Q: What surface of the target does this binder cover?

A: It covers a patch of strands and loops on dUTP diphosphatase from Pseudomonadota, where tryptophans and arginines lie among smaller nonpolar and polar side chains. The binder is a helical minibinder of 88 residues. Every structure and every effect on binding described here is computed rather than measured.

Q: Here are the sequences.

Target: MLIKALHPDFIMPTKGTDRAGAIDLYMPVSGWTTAVSTRVGLGFAAAIPAGHVGLIVPRSGVGTKNGLELNNTVGVIDADYRGEWVSWIRTKNGQRFEWNKGDRILQAIIVPVTSPTLKLVDELDDTSRGAGGFGSTGV

Starting binder: SKRTLEEVEELLRKVALEFGEEAVELLEELIERARKELDVYKVFDEFYEKFMAWAEKNGYSMDKYPDLFDEFNNLLREAFDLFVKLKQ

Where do the two meet?

A: Binder helix 4 supplies most of the contacts, reaching from target Arg39 and Trp88 across Val36 to Trp32 and Arg96. Helix 3 lies against the target loop carrying Ala35, and a binder loop reaches target Asn71 and Trp88.

Q: Binder Asp81, in helix 4, rests against target Trp32 and forms a salt bridge with Arg96. What does Asp81 to Tyr do?

A: The variant ranks far worse than the starting design, and the model cannot place it on the target with confidence. Tyrosine removes the negative charge and adds a bulky ring, and both may contribute.

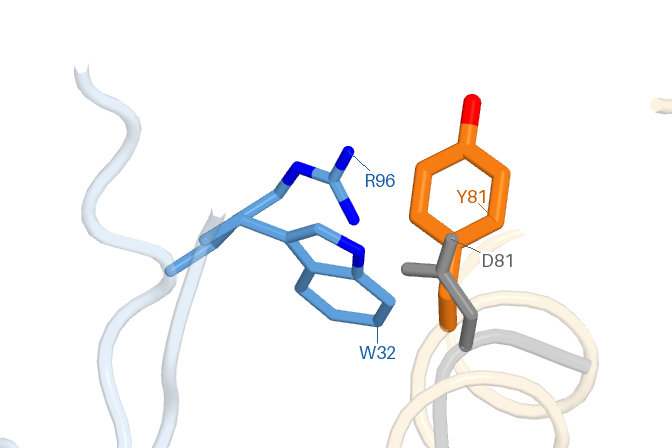
Binder Asp81 to Tyr near target Trp32 and Arg96, with the old side chain gray, the new one orange and target residues blue. Throughout, dashed lines are the polar contacts of just the one model drawn; the discussion ignores those that don't recur across predictions.

Q: What about Asp81 to Asn, between the same target residues?

A: That is a predicted loss against the start. Asparagine still touches target Trp32 and hydrogen bonds to Arg96, but the salt bridge is gone. Since its shape is so close to aspartate's, the charge itself probably matters.

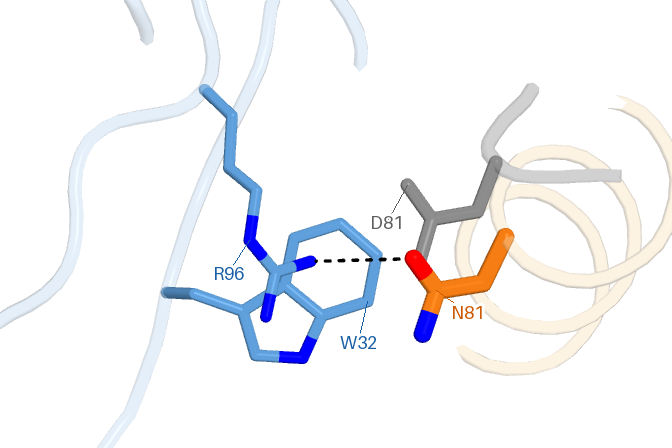
Binder Asp81 to Asn, with target Trp32 and Arg96.

Q: Binder Asp70, also in helix 4, lies against target Arg39. How does Asp70 to Gln fare?

A: It comes out behind the start in the prediction. No reliable bound arrangement emerges, so the new contacts are unknown. A neutral amide presumably gives up some attraction to the positively charged arginine.

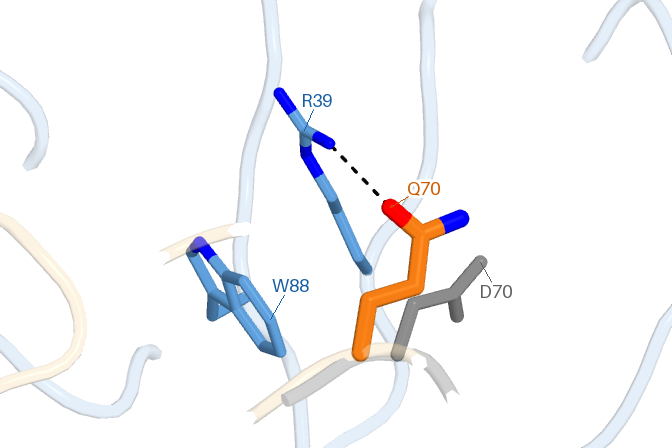
Binder Asp70 to Gln, with target Arg39 and Trp88.

Q: And Asp70 to Val, at that same spot beside target Arg39?

A: By the model, this variant is far less likely to bind than the start, and its placement is uncertain. Valine offers arginine neither a charge nor a side-chain hydrogen bond, and branching next to the backbone tends to suit helices poorly. Either could contribute.

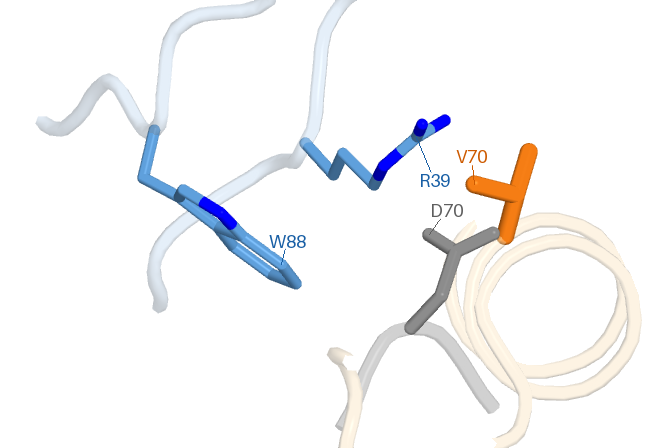
Binder Asp70 to Val, beside target Arg39 and Trp88.

Q: Binder Arg77, in helix 4, touches target Trp32, Val36 and Thr38, and hydrogen bonds to that threonine. What follows from Arg77 to Phe?

A: A large predicted loss relative to the start, with no dependable picture of the complex. Arginine combines a flexible stem with a charged tip that donates hydrogen bonds, and a rigid ring probably cannot stand in for that.

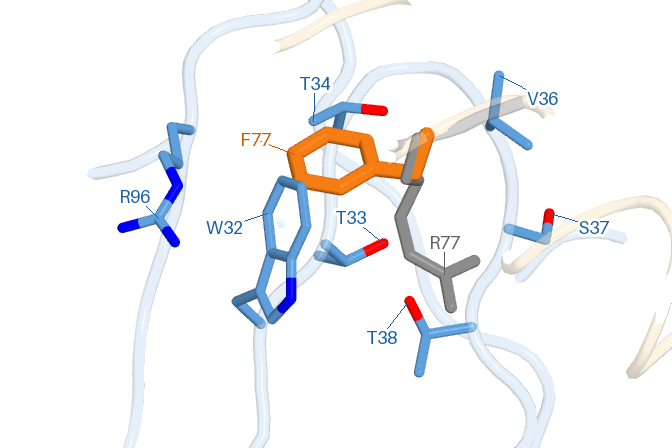
Binder Arg77 to Phe, laid onto the earlier design's pose, with nearby target residues including Trp32, Val36 and Thr38.

Q: How does Arg77 to Met do among those same neighbours?

A: It too ranks far worse than the start, and the model is unsure where it sits. Methionine is flexible but cannot donate a side-chain hydrogen bond, which suggests that nonpolar contact alone is not enough here.

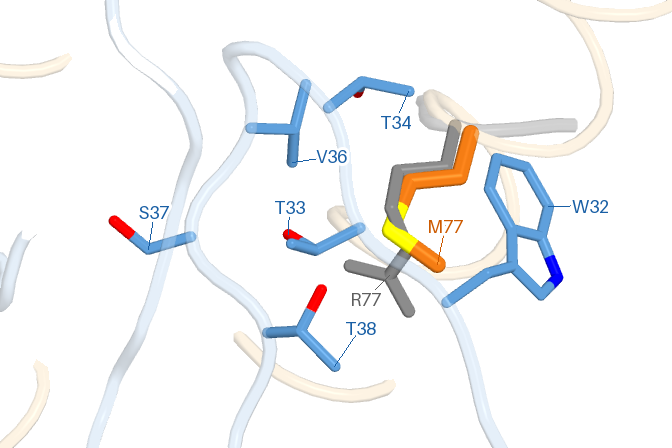
Binder Arg77 to Met, among target residues including Trp32, Val36 and Thr38.

Q: Binder Ser1, in the loop that begins the chain, has no lasting contact with the target. What happens with Ser1 to Gly?

A: The prediction is essentially unchanged, and the start remains the best design so far. Glycine makes no consistent contact either, as expected away from the interface.

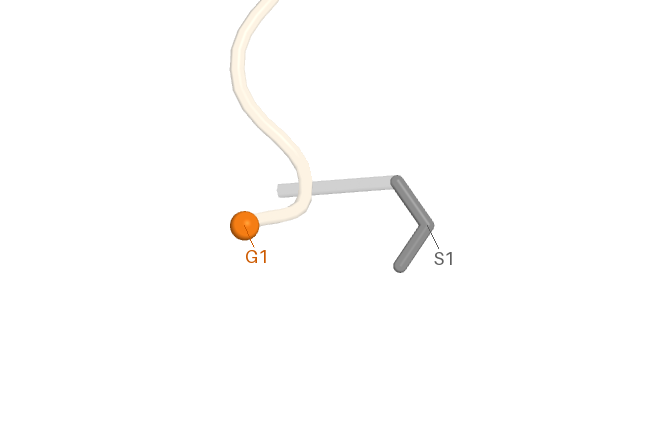
Binder Ser1 to Gly, with the old binder laid onto the new pose and no target residue close enough to draw.

Q: Binder Asp45, in helix 3, sits against target Ala35 and forms a salt bridge with Arg90. What does Asp45 to Ala do?

A: It is predicted to bind far more tightly than the start and becomes the best design so far, so Ala45 is carried forward. Alanine only grazes target Ala35 and cannot make the salt bridge, so the contacts do not explain the gain. Possibly the aspartate pays more for shedding water than its charge pairing returns.

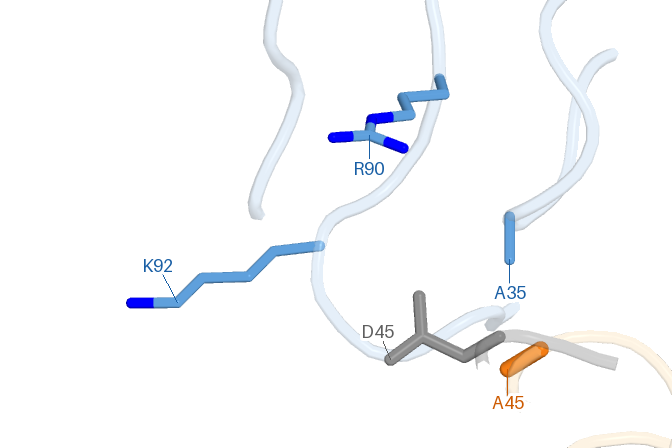
Binder Asp45 to Ala, with target Ala35, Arg90 and Lys92.

Q: With binder Ala45 just brushing target Ala35, what about Ala45 to Phe?

A: It ranks about level with the best design so far, and alanine stays. The ring makes fuller contact with target Ala35 to no evident benefit. With small and large nonpolar residues doing equally well, the earlier gain probably comes from removing the aspartate.

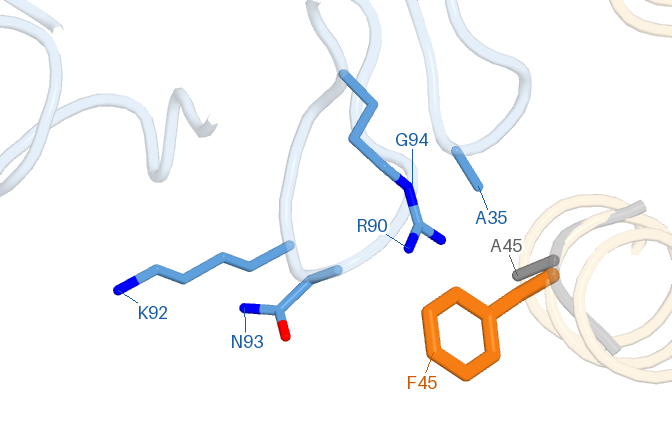
Binder Ala45 to Phe, near target residues including Ala35, Arg90 and Lys92.

Q: In the Ala45 design, binder Asp70 still lies against target Arg39. How does Asp70 to Glu compare?

A: The two are roughly tied in the prediction, so aspartate is kept. Glutamate touches target Arg39 and forms a salt bridge with it. The position seems to care more about negative charge than about the exact reach of the acid.

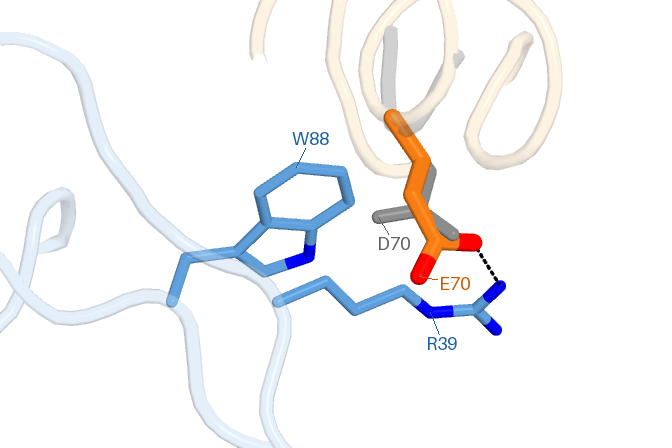
Binder Asp70 to Glu, with target Arg39 and Trp88.

Q: Binder Pro66, in helix 4, makes only glancing contact with target Arg39 and Trp88. What comes of Pro66 to Arg?

A: The variant falls far behind the best design so far in the prediction. The new arginine puts a positive charge close to target Arg39, and binder Asp67 loses its salt bridge to that residue. Repulsion is a likely cause, though losing proline's backbone constraint may also matter.

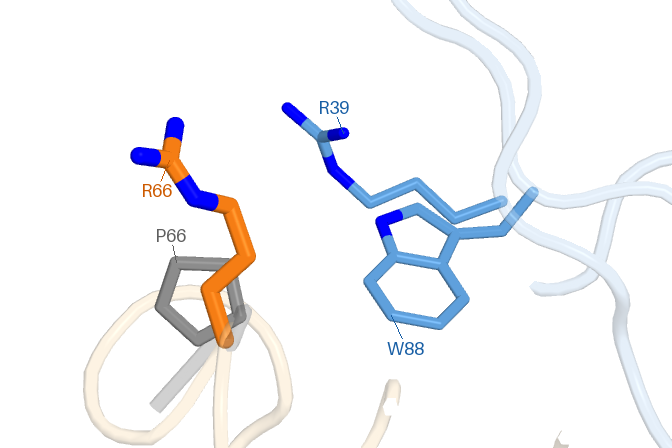
Binder Pro66 to Arg, with target Arg39 and Trp88.

Q: Binder Phe80, farther along helix 4, leans on target Thr34. What is the result of Phe80 to Arg?

A: Binding is predicted to be far weaker than for the best design so far, and the model settles on no trustworthy arrangement. The site probably prefers a nonpolar group, and a positive charge may be unwelcome near target Arg96.

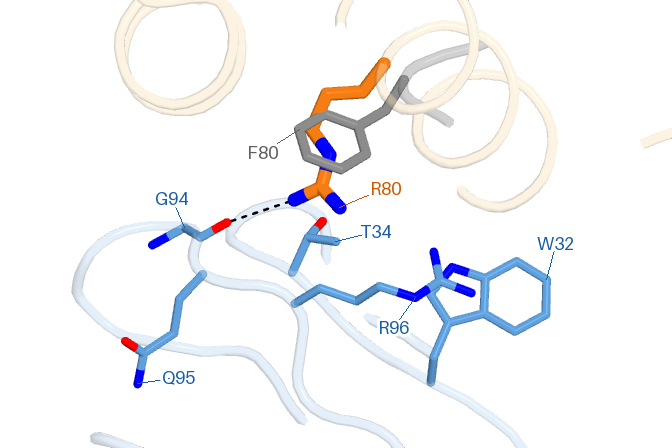
Binder Phe80 to Arg, near target residues including Trp32, Thr34 and Arg96.

Q: What does Asp70 to Gln do beside target Arg39 now that the binder carries Ala45?

A: It ranks worse than the best design so far. Glutamine touches target Arg39 and hydrogen bonds to it, but the salt bridge from binder Asp67 disappears. A neutral hydrogen bond apparently does not make up for the lost charge interactions.

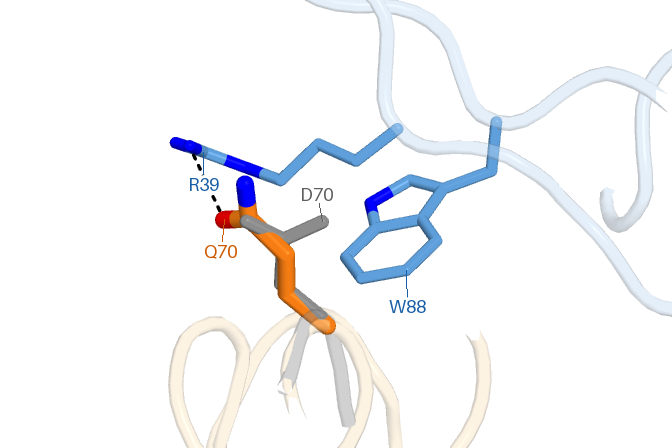
Binder Asp70 to Gln in the Ala45 design, with target Arg39 and Trp88.

Q: And Asp70 to Met, facing the same target arginine?

A: The predicted loss against the best design so far is large. Methionine only skims target Arg39 and Trp88, and binder Asp67 again loses its salt bridge. The pattern suggests that this position prefers an acid, suffers with a neutral amide and suffers more with a nonpolar side chain.

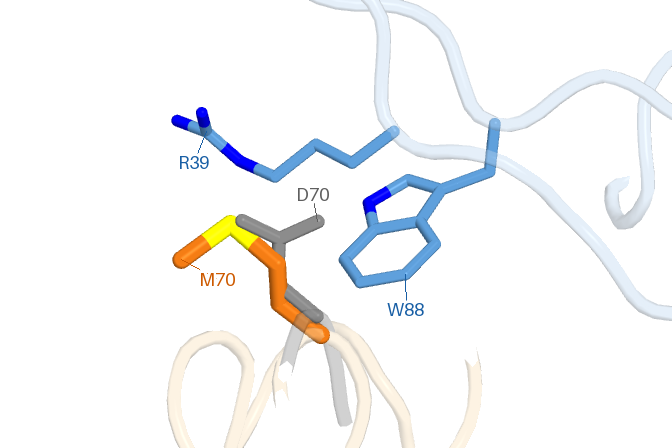
Binder Asp70 to Met, with target Arg39 and Trp88.

Q: Binder Met62, in a loop, nestles against target Asn71 and Trp88. How does Met62 to Phe fare?

A: By the model, it is about as likely to bind as the best design so far, and methionine stays. Phenylalanine keeps both contacts and also reaches target Ser37. Either nonpolar side chain seems able to cover the tryptophan.

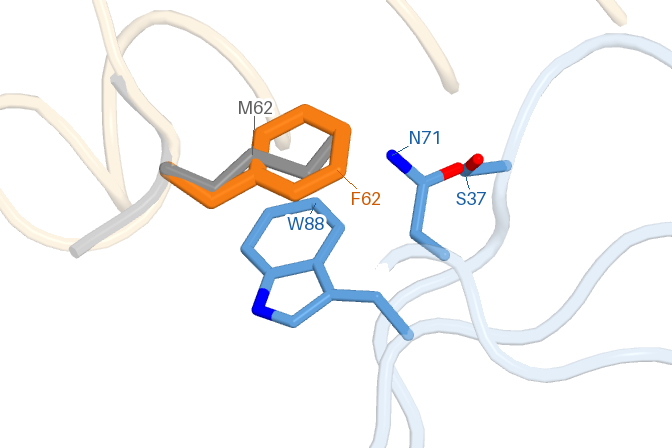
Binder Met62 to Phe, with target Ser37, Asn71 and Trp88.

Q: In the Ala45 design, binder Arg77 touches target Trp32, Thr33, Val36 and Thr38, with hydrogen bonds to Thr38 and the backbone of Val36. What about Arg77 to Lys?

A: It comes out ahead in the prediction, and Lys77 joins Ala45 in the best design so far. Lysine still touches target Trp32 and Val36 and hydrogen bonds to Thr38, while the backbone hydrogen bond shifts to Trp32. Unlike phenylalanine or methionine, it preserves a charged donor, and its smaller tip may fit these acceptors better than arginine's.

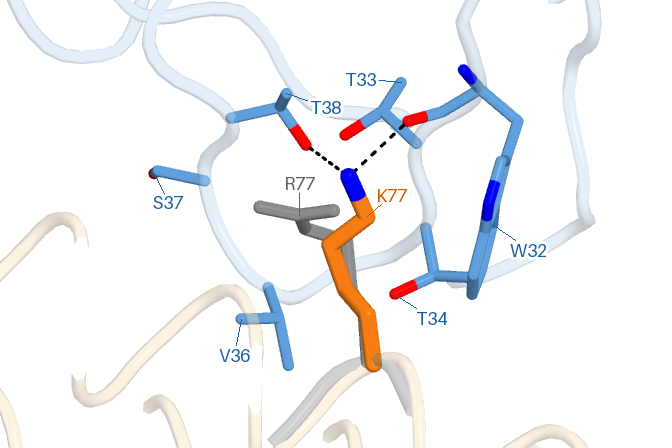
Binder Arg77 to Lys, among target residues including Trp32, Val36 and Thr38.

Q: Binder Phe80 now lies against target Trp32 and Thr34. What does Phe80 to Ile do?

A: It brings a predicted gain, so the best design so far now carries Ala45, Lys77 and Ile80. Isoleucine keeps the contact with target Trp32 but leaves Thr34. Binder Tyr41, in helix 3, trades target Gln95 for Thr34 and Arg96, while binder Lys77 loses touch with target Val36. A smaller side chain that stays nonpolar may let its neighbours settle more favorably, though the effects of these shifts cannot be separated.

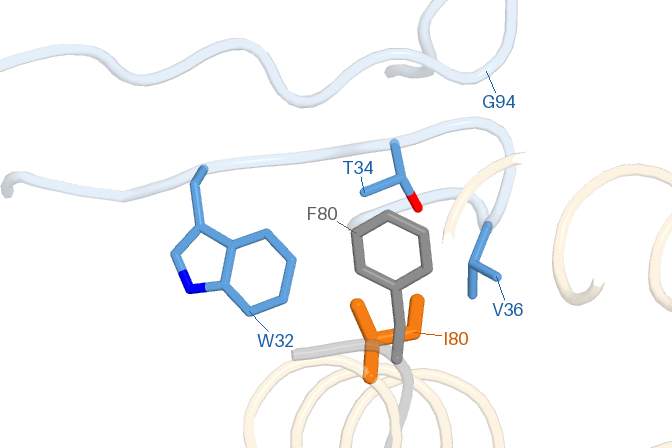
Binder Phe80 to Ile, with target Trp32, Thr34, Val36 and Gly94.

Q: In this design, binder Met62 touches target Ser37, Asn71 and Trp88. What happens with Met62 to Leu?

A: The ranking hardly moves, and methionine is retained. Leucine holds on to target Asn71 and Trp88 but not Ser37, which gains a hydrogen bond from binder Tyr48. As with phenylalanine, the loop appears to accept different nonpolar shapes.

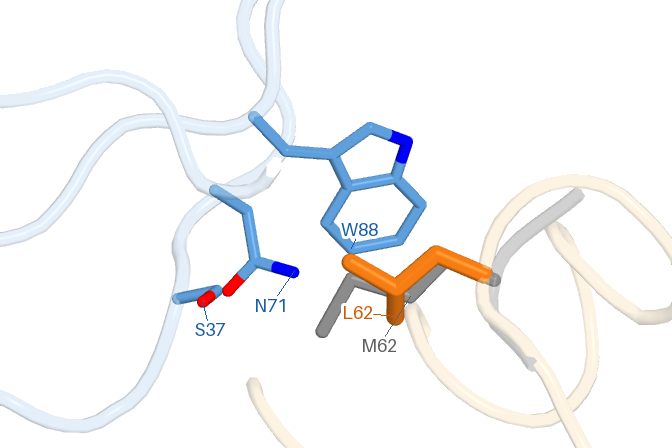
Binder Met62 to Leu, with target Ser37, Asn71 and Trp88.

Q: Binder Lys77 rests on target Trp32 and hydrogen bonds to its backbone and to Thr38. How does Lys77 to Ser compare?

A: It is predicted to bind more weakly than the best design so far, so lysine stays. Serine still touches target Trp32 but makes neither hydrogen bond. It is uncharged and probably too short to reach those acceptors.

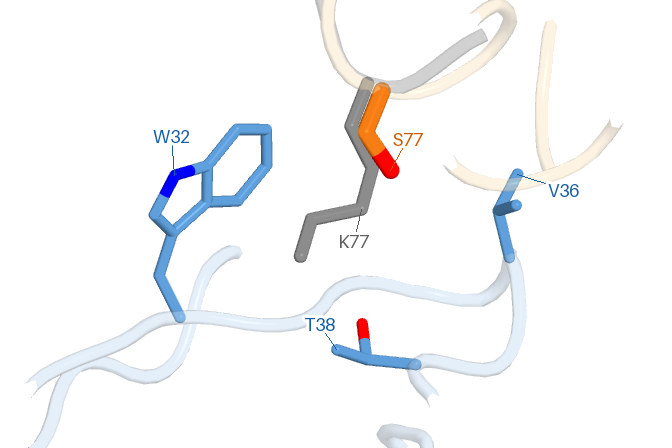
Binder Lys77 to Ser, with target Trp32, Val36 and Thr38.

Q: Which design ranks best overall?

A: The one combining Asp45 to Ala, Arg77 to Lys and Phe80 to Ile. It ranks far better than the start, and its interface is predicted with confidence.

Its sequence is: SKRTLEEVEELLRKVALEFGEEAVELLEELIERARKELDVYKVFAEFYEKFMAWAEKNGYSMDKYPDLFDEFNNLLKEAIDLFVKLKQ

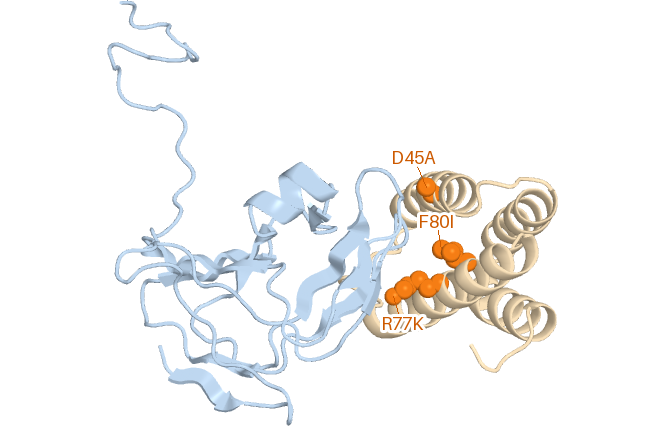
The whole final complex, with the target pale blue, the binder pale orange and the side chains that differ from the start as orange spheres.

Q: What does this target want from a binder?

A: The predictions favor acids on helix 4 facing two target arginines: binder Asp67 and either Asp or Glu at position 70 for Arg39, and binder Asp81 for Arg96. Near target Trp32, they favor a long, positively charged hydrogen bond donor at binder position 77, lysine over arginine, and a nonpolar residue at 80, isoleucine over phenylalanine. Binder position 45 does better with alanine or phenylalanine than with aspartate, despite the salt bridge that aspartate makes, while position 62 accepts methionine, leucine or phenylalanine.

Binder Tyr41, Tyr48, Phe69, Asn73 and Leu76 complete the modelled interface, although no variant tests them. The predictions argue against removing the charge at binder positions 70 or 81, placing arginine at 66 or 80, and putting a nonpolar or short side chain at 77.